Student: The target is a Lar family restriction alleviation protein from Dorea: MKYSERLKPCPFCGKKAEFRTNTTGTNGENFKYRFNIRCRNCGMNSSHIYGVEITFRNGDFVIIEDESDKAVEEWNRRAEDGKTD

The starting antibody Fv, numbered sequentially along each chain, is: VH: EVQLVESGGALVQPGRSLRLSCAASGFTFSNSYMHWVRQAPGKGLEWVSGISRSGSTIGYADSVKGRFTISRDNAKNSLYLQVNSLRAEDTALYYCVKEWGDYSDSDDNEMAFAYWGQGTLVTVSS VL: DIVMTQFPLSLPVTPGEPASISCRSSQSPPLKVELQILDWYLQKPGQSPQLLIYLVSNRYSGVPDRFSGSGSGTDFTLKISRVEAEDVGVYYCMQNIPPYTFGQGTRLEIK

The two are predicted to dock like this:
């Protein structure tokens, strides 16, 4: 199952949500990829921008920070809250 | 203006070594992630190696791991690639590449390969 | 490693006509979140590569608006709305998550 399939429907319109890349960047040492969650239909965005931080260690690709689970949890919490209102 | 000038390419026999250099100017060299990208004659582009602004983070393509060493001297505004145990398939024009951005905490797309030198040719032939 | 495959490999066009170049990745990047980070480069005859498009669809500084990028998942497209003589060269896509990999190139020629 694709990681994006863990996203609950948009709390506003009930349609499918997706991850969207906002920027890529670097602090000059590591690579930081920023993303949010957005409804594919109405354009509702997650309340925060999240990050994945990557480095090379001994020449190999290594993830050193990943906010993906946090992003999904916060989006899905809003989806549940929206249904009660 | 950003300028990147490579040197050190030569015609060499297999198994030999070379040291490639890139002289940088027109930007704060010590604030930039730098790369080597190569292009075999008549072929496409291949990323070879990258090095962080301090030199603490270094990546290599699998094809060159253990044989090539990237380094930098920020006091001399210079990027280097030590190419050892050269093989025929290492024959290529080697480009020095600077990422678009220049600093540590920007949210811009600073990892795009915006600045390229003219390249230095390495030919490995028996 | 992620293999980037371009189609077509050779693209003869009449000046003033549109052109379209496809790029497909063999897989998504090895990240939980399915990010789409793809750049396009042009190498004009006898020149070093130059950046055209970053983050799938954004034009780099100075790139004419006749160039546009699009795509999602593993499928990406570069379009030129009206080809000009100065557009001749080899176009490369690149997935921009280390280790970086380029497509094999598409040679655009005037016929």
């Amino acid at each position: 199952m694709k990681y994006s399939e863990r996203l609950k429907p948009c709390p506003f319109c009930g349609k499918k949500a997706e991850f969207r890349t906002n920027t890529t960047g670097t602090n000059g040492e590591n690579f930081k990829y920023r993303f949010n969650i957005r409804c594919r239909n109405c354009g509702m965005n997650s309340s925060h921008i999240y990050g994945v931080e990557i480095t090379f260690r001994n020449g190999d690709f290594v993830i050193i920070e990943d906010e993906s689970d946090k992003a999904v949890e916060e989006w899905n919490r809003r989806a549940e809250d929206g249904k009660t209102d | 203006e950003v300028q990147l000038v490579e040197s050190g390419g030569a015609l060499v026999q297999p198994g030999r070594s070379l040291r490639l250099s890139c002289a940088a100017s027109g930007f704060t060299f010590s604030n930039s992630y730098m790369h080597w990208v190569r292009q075999a004659p008549g072929k496409g582009l291949e990323w070879v190696s990258g090095i962080s602004r301090s030199g603490s983070t270094i990546g290599y393509a699998d094809s060159v791991k253990g044989r090539f060493t990237i380094s930098r001297d920020n006091a001399k505004n210079s990027l280097y690639l030590q190419v050892n145990s050269l093989r025929a398939e290492d024959t290529a024009l080697y480009y020095c590449v600077k990422e678009w951005g220049d600093y540590s905490d920007s949210d811009d797309n600073e990892m795009a390969f915006a600045y390229w030198g003219q390249g230095t040719l390495v030919t490995v032939s028996s | 490693d992620i293999v980037m495959t371009q189609f077509p490999l050779s693209l003869p066009v009449t000046p003033g006509e549109p052109a379209s170049i496809s790029c497909r990745s063999s897989q998504s990047p090895p990240l939980k979140v399915e990010l789409q980070i793809l750049d396009w480069y042009l190498q004009k005859p006898g020149q070093s590569p130059q950046l055209l498009i970053y983050l799938v669809s954004n034009r780099y500084s100075g790139v004419p608006d006749r160039f546009s990028g699009s795509g999602s998942g593993t499928d990406f497209t570069l379009k030129i709305s009206r080809v000009e003589a100065e557009d001749v060269g080899v176009y490369y896509c690149m997935q921009n998550i280390p280790p970086y990999t380029f497509g094999q190139g598409t040679r655009l020629e005037i016929k």

Tutor: The complexes we discuss are computer models, and every binding outcome is a prediction drawn from them.

Student: What does VH Ser56Ala/Met111His with VL Lys32Leu do?

Tutor: VH Ser56 hydrogen-bonds to target Glu29, VH Met111 lies against target Thr24–Thr26, Phe31 and Tyr33, and VL Lys32 forms a salt bridge with target Asp69. Predicted affinity falls. The hydrogen bond and salt bridge disappear and VH His111 loses target Thr26, any of which could contribute.

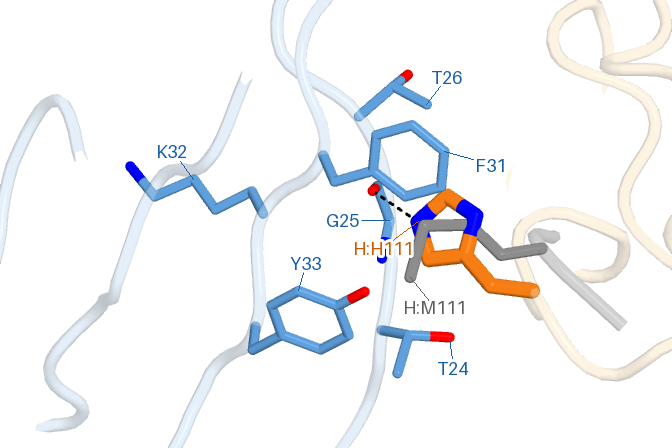
VH Met111His near target Thr24–Thr26, Phe31 and Tyr33, with the old side chain gray, the new one orange and target residues blue. Throughout, dashed lines are the polar contacts of just the one model drawn; the text follows the consensus of the predictions, so the two can differ.

Student: And VH Gly59Lys/Asn109Tyr?

Tutor: VH Gly59 grazes target Phe56, while VH Asn109 hydrogen-bonds to target Thr24. This mutant is a poorer predicted binder. Both replacements make only faint contact, and losing the bonds to Thr24 may matter.

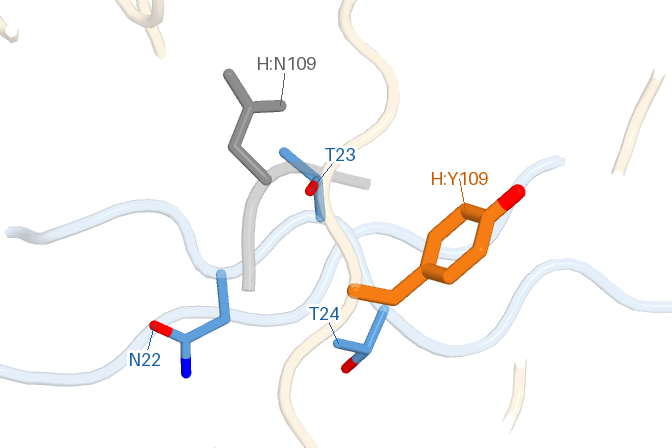
VH Asn109Tyr beside target Asn22–Thr24, with the old binder overlaid on the new pose.

Student: What about VH Tyr33Ile/Asp108Leu with VL Glu34Trp?

Tutor: VH Tyr33 rests on target Phe31, VH Asp108 skims target Thr24 and Gly25, and VL Glu34 hydrogen-bonds to target Tyr3 and Ser4. Predicted affinity drops sharply. VH Ile33 still reaches Phe31, but VL Trp34 finds no stable partner. Replacing polar groups with hydrophobic ones may be costly here.

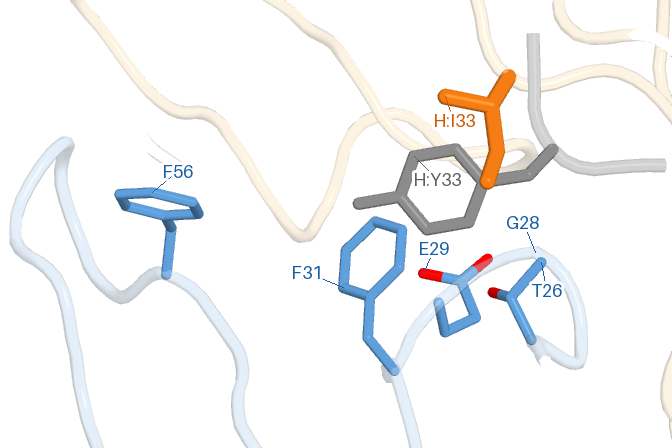
VH Tyr33Ile near target Thr26, Gly28 and Phe31.

Student: How does VL Leu31Gln/Leu55Ser/Pro98Trp fare?

Tutor: In that order, the original residues contact target Phe61 and Ile63, Thr21 and Thr23, and Phe31 and Phe56. The predicted effect is strongly negative. No reliable pose emerges, so I can only suspect lost nonpolar packing or crowding by tryptophan.

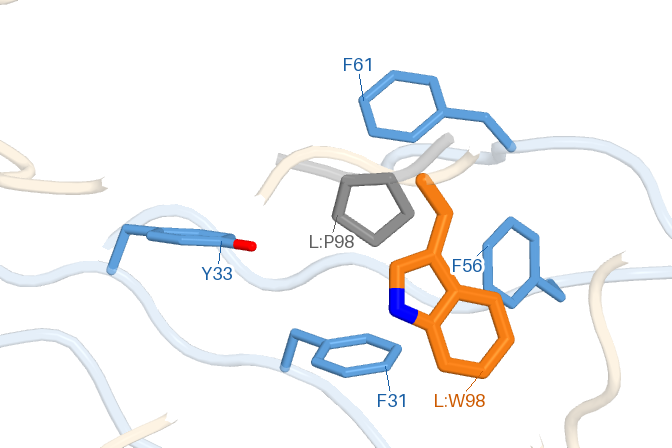
VL Pro98Trp near target Phe31 and Phe56, overlaid on the baseline's pose.

Student: Suppose we take VH Glu99Asn with VL Lys32Arg/Glu34Asp?

Tutor: VH Glu99 only brushes the target, while VL Lys32 and Glu34 hold target Asp69, Tyr3 and Ser4. Predicted binding is about unchanged, so the baseline stays. VL Arg32 bridges to target Asp66 as well as Asp69 and hydrogen-bonds to Tyr3, perhaps offsetting the bonds that the shorter VL Asp34 loses.

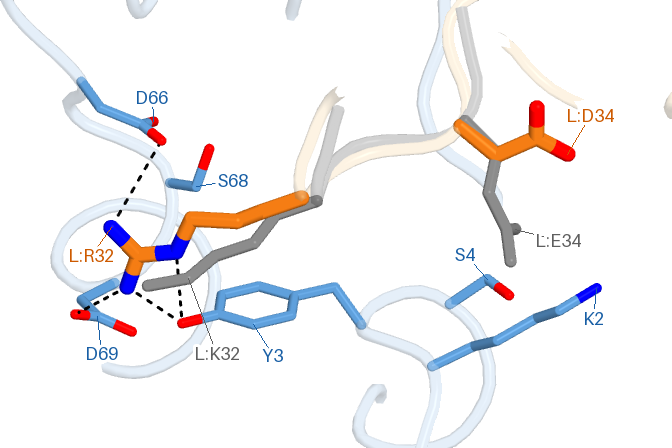
VL Lys32Arg/Glu34Asp near target Tyr3, Ser4, Asp66 and Asp69.

Student: What happens with VL Leu31Tyr/Asn96Phe/Ile97Val?

Tutor: VL Leu31 sits against target Phe61 and Ile63. VL Ile97 leans on target Tyr33, which VL Asn96 grazes. The mutant is predicted to bind far more weakly. VL Tyr31 moves to target Tyr33 and Ile54, and VL Val97 to Phe61, suggesting that the new shapes fit this hydrophobic patch poorly.

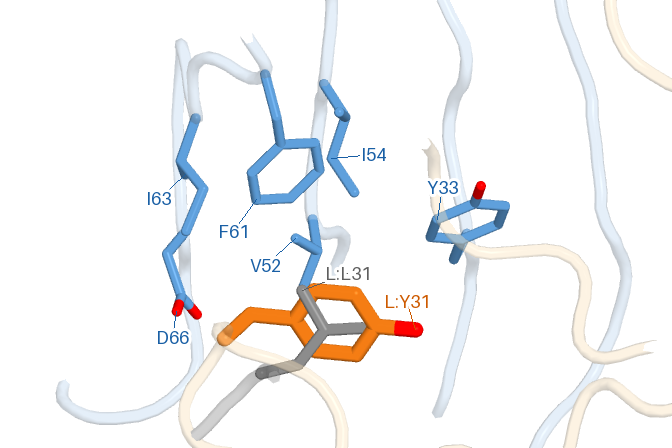
VL Leu31Tyr among target Tyr33, Ile54, Phe61 and Ile63.

Student: And VH Ser106Arg with VL Leu55Ser?

Tutor: VH Ser106 skims target Gly25 and Thr26, and VL Leu55 covers target Thr21 and Thr23. The pair is predicted to weaken binding. The arginine has no lasting contact, and VL Ser55 is probably too small to cover the threonines.

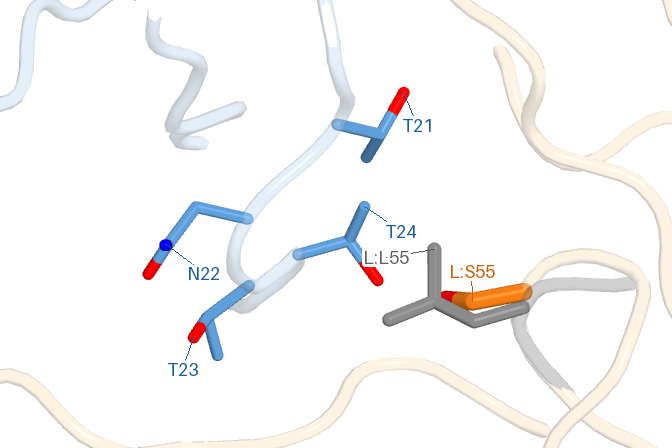
VL Leu55Ser beside target Thr21–Thr24.

Student: What of VH Glu110Asp with VL Lys32Arg?

Tutor: VH Glu110 lightly contacts target Thr24–Thr26, and VL Lys32 pairs with target Asp69. Predicted affinity holds roughly level, and neither mutation is kept. VH Asp110 makes a backbone hydrogen bond to Thr24, and VL Arg32 again adds target Asp66. Extra polar contacts need not pay, perhaps because they displace water.

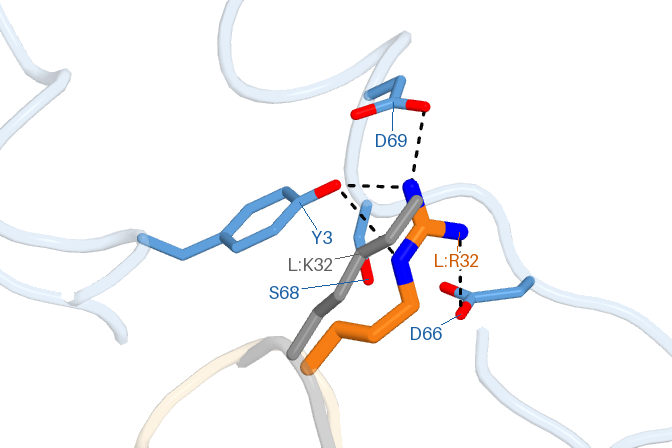
VL Lys32Arg near target Tyr3, Asp66 and Asp69.

Student: How about VL Glu34Arg/Leu55Ser?

Tutor: VL Glu34 touches target Lys2 and bonds to Tyr3 and Ser4, while VL Leu55 covers the target threonines. The predicted effect is negative. Both sets of contacts fade. Lys2 might repel the arginine, but the serine could equally be responsible.

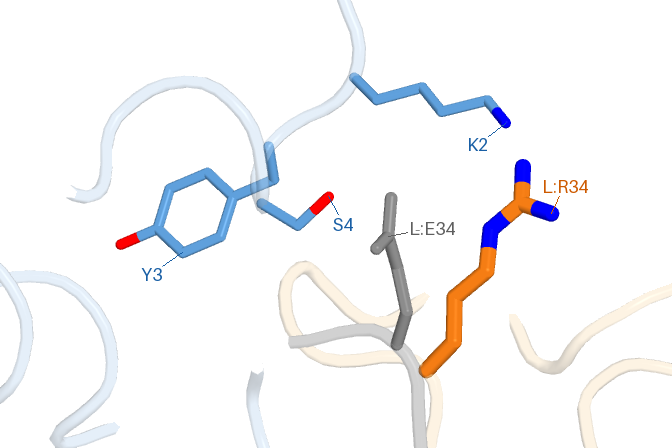
VL Glu34Arg and target Lys2, Tyr3 and Ser4.

Student: What does VH Ser52Met/Arg53Trp with VL Pro30Asp give?

Tutor: VH Ser52 hydrogen-bonds to target Glu29, VH Arg53 bonds backbone to backbone with target Gly28, and VL Pro30 touches target Phe61. Predicted affinity rises, making this the baseline. VH Met52 lies against Glu29 and target Phe31, VH Trp53 contacts Glu29 and bonds to it through the backbone, and VL Asp30 retains Phe61. Broader packing on this target loop may explain the gain.

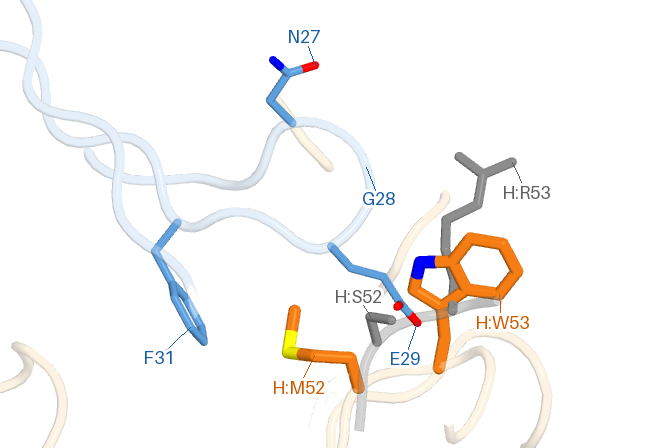
VH Ser52Met/Arg53Trp beside target Gly28, Glu29 and Phe31.

Student: From there, what about VL Lys32Trp/Leu35Asn/Ile37Leu?

Tutor: VL Lys32 pairs with target Asp69, VL Leu35 nestles against target Tyr33, Phe35 and Val52, and VL Ile37 meets target Thr21, Thr24 and Tyr33. This is a much poorer predicted binder. Its pose is uncertain, though removing both a salt bridge and a hydrophobic anchor is a plausible cause.

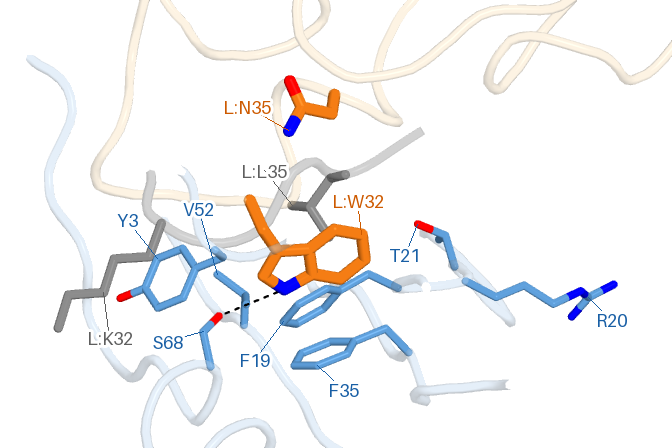
VL Lys32Trp/Leu35Asn with target Tyr3, Phe35 and Val52.

Student: And VL Leu35Lys/Leu55Ser?

Tutor: VL Leu35 occupies that same patch, while VL Leu55 now only skims target Thr21–Thr24. The mutant is predicted to bind more weakly. In a different pose, VL Lys35 bonds to target Thr23 and leaves Phe35 and Val52, and VL Ser55 loses contact. The patch probably prefers a nonpolar partner.

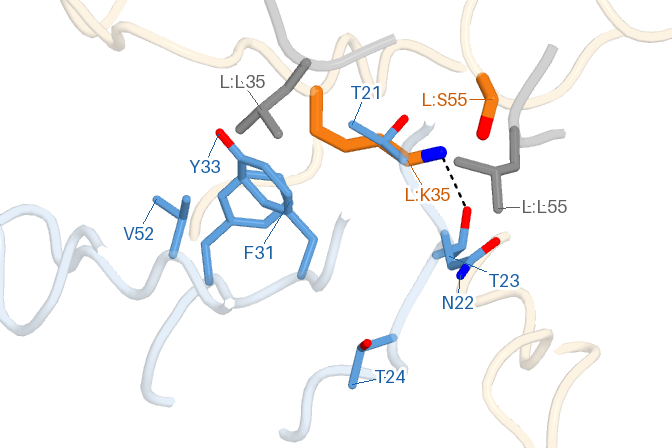
VL Leu35Lys/Leu55Ser near target Thr23, Phe31, Tyr33 and Val52.

Student: What follows from VH Ser56Arg/Gly59Val?

Tutor: VH Ser56 hydrogen-bonds to target Glu29, and VH Gly59 grazes target Phe56 and Gly59. The pair is predicted to strengthen binding and is carried forward. VH Arg56 scarcely reaches Glu29, but VH Val59 settles against Phe56. A compact nonpolar group may suit that ring better than the earlier lysine, although neither mutation is isolated.

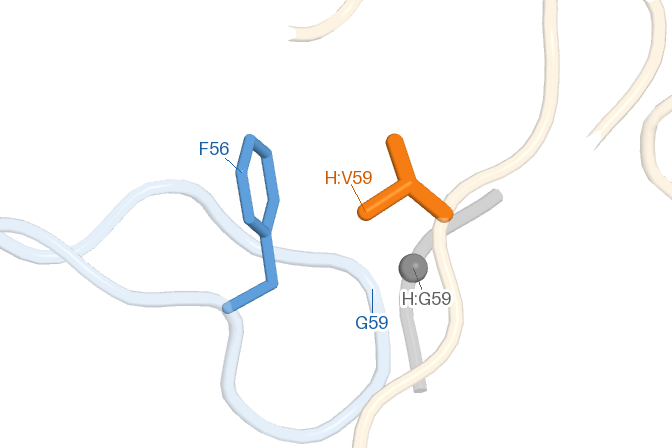
VH Gly59Val near target Phe56 and Gly59.

Student: What about VH Tyr103Gly with VL Val33Thr/Leu55Phe?

Tutor: VH Tyr103 brushes target Gly28, VL Val33 contacts target Phe19, Phe35 and Ser68, and VL Leu55 covers target Thr21 and Thr23. The predicted effect is about neutral, leaving the baseline in place. VL Phe55 spreads across Thr21–Thr24 while VL Thr33 leaves the aromatic rings, so gains and losses may cancel.

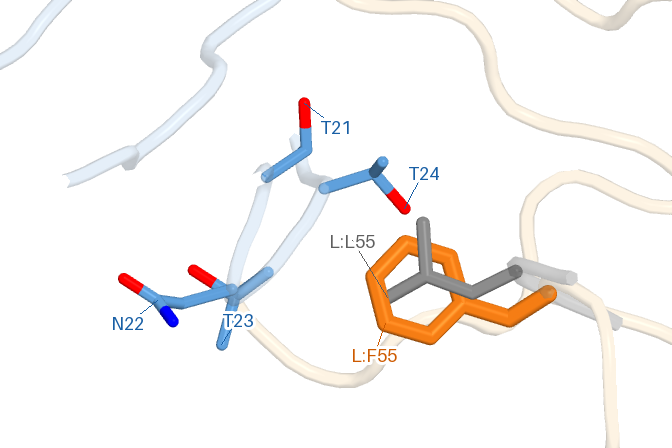
VL Leu55Phe beside target Thr21–Thr24.

Student: And VH Asn109Arg with VL Leu55Val/Pro98Ser?

Tutor: VH Asn109 now only skims target Thr24–Thr26. VL Leu55 covers target Thr21 and Thr23, and VL Pro98 meets target Phe31 and Phe56. Predicted affinity falls. The pose shifts, VH Arg109 stays peripheral, and the smaller VL residues give up Thr23 and Phe31, suggesting that packing has thinned.

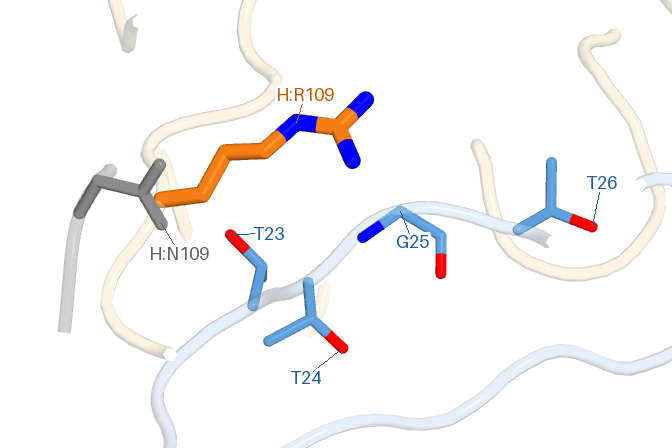
VH Asn109Arg near target Thr23–Thr26, with the old binder overlaid on the new pose.

Student: How does VH Glu99Asp with VL Gln27Tyr/Ile97Phe do?

Tutor: VH Glu99 and VL Gln27 have no stable target partners, and VL Ile97 just brushes target Tyr33 and Ile54. This mutant is predicted to bind more tightly and becomes the baseline. VL Phe97 lies against target Tyr33 and Phe61. That aromatic packing is the likeliest reason, though the other mutations, still out of contact, could act indirectly.

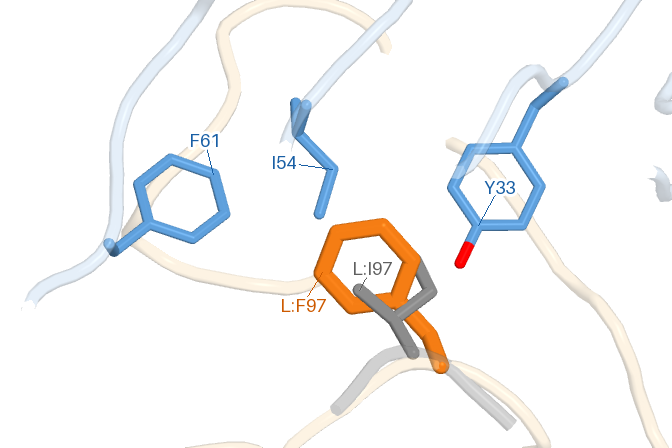
VL Ile97Phe among target Tyr33, Ile54 and Phe61.

Student: Which design is best overall?

Tutor: That last one, a far better predicted binder than the start, with a confidently modeled interface. It carries VH Ser52Met/Arg53Trp/Ser56Arg/Gly59Val/Glu99Asp and VL Gln27Tyr/Pro30Asp/Ile97Phe.

Its sequence is: VH: EVQLVESGGALVQPGRSLRLSCAASGFTFSNSYMHWVRQAPGKGLEWVSGIMWSGRTIVYADSVKGRFTISRDNAKNSLYLQVNSLRAEDTALYYCVKDWGDYSDSDDNEMAFAYWGQGTLVTVSS VL: DIVMTQFPLSLPVTPGEPASISCRSSYSPDLKVELQILDWYLQKPGQSPQLLIYLVSNRYSGVPDRFSGSGSGTDFTLKISRVEAEDVGVYYCMQNFPPYTFGQGTRLEIK

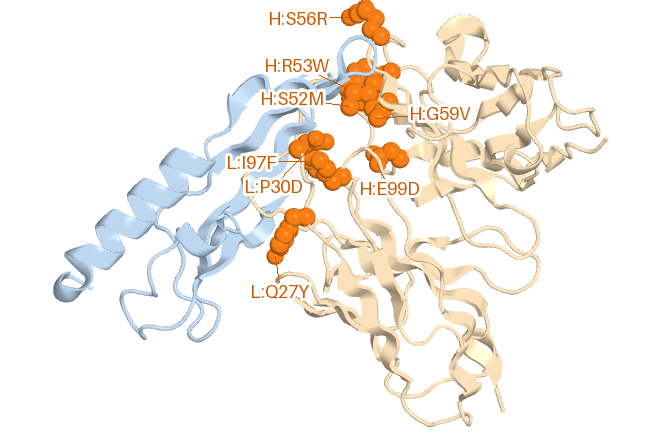
The final complex, with the target pale blue, the binder pale orange and side chains that differ from the start as orange spheres.

Student: So what does this target want from a binder?

Tutor: The predictions favor nonpolar cover for its aromatic surface. VL Leu31, Val33, Leu35, Ile37, Phe97 and Pro98 together meet target Phe19, Phe31, Tyr33, Phe35, Phe56 and Phe61, with VH Tyr33, Val59 and Met111 adding to the cover. The loop around target Glu29 suits large side chains at VH 52 and 53, beside hydrogen-bonding VH Ser54 and Thr57. Polar contacts complete the interface, with a positive residue at VL 32 facing target Asp69 and an acidic one at VL 34 near target Lys2–Ser4.

The predictions argue against shrinking VL Leu55, making VL Leu31 or Leu35 polar, replacing VL Pro98, or removing the charge at VL 32. These mutations all come in combinations, so each individual preference remains an inference.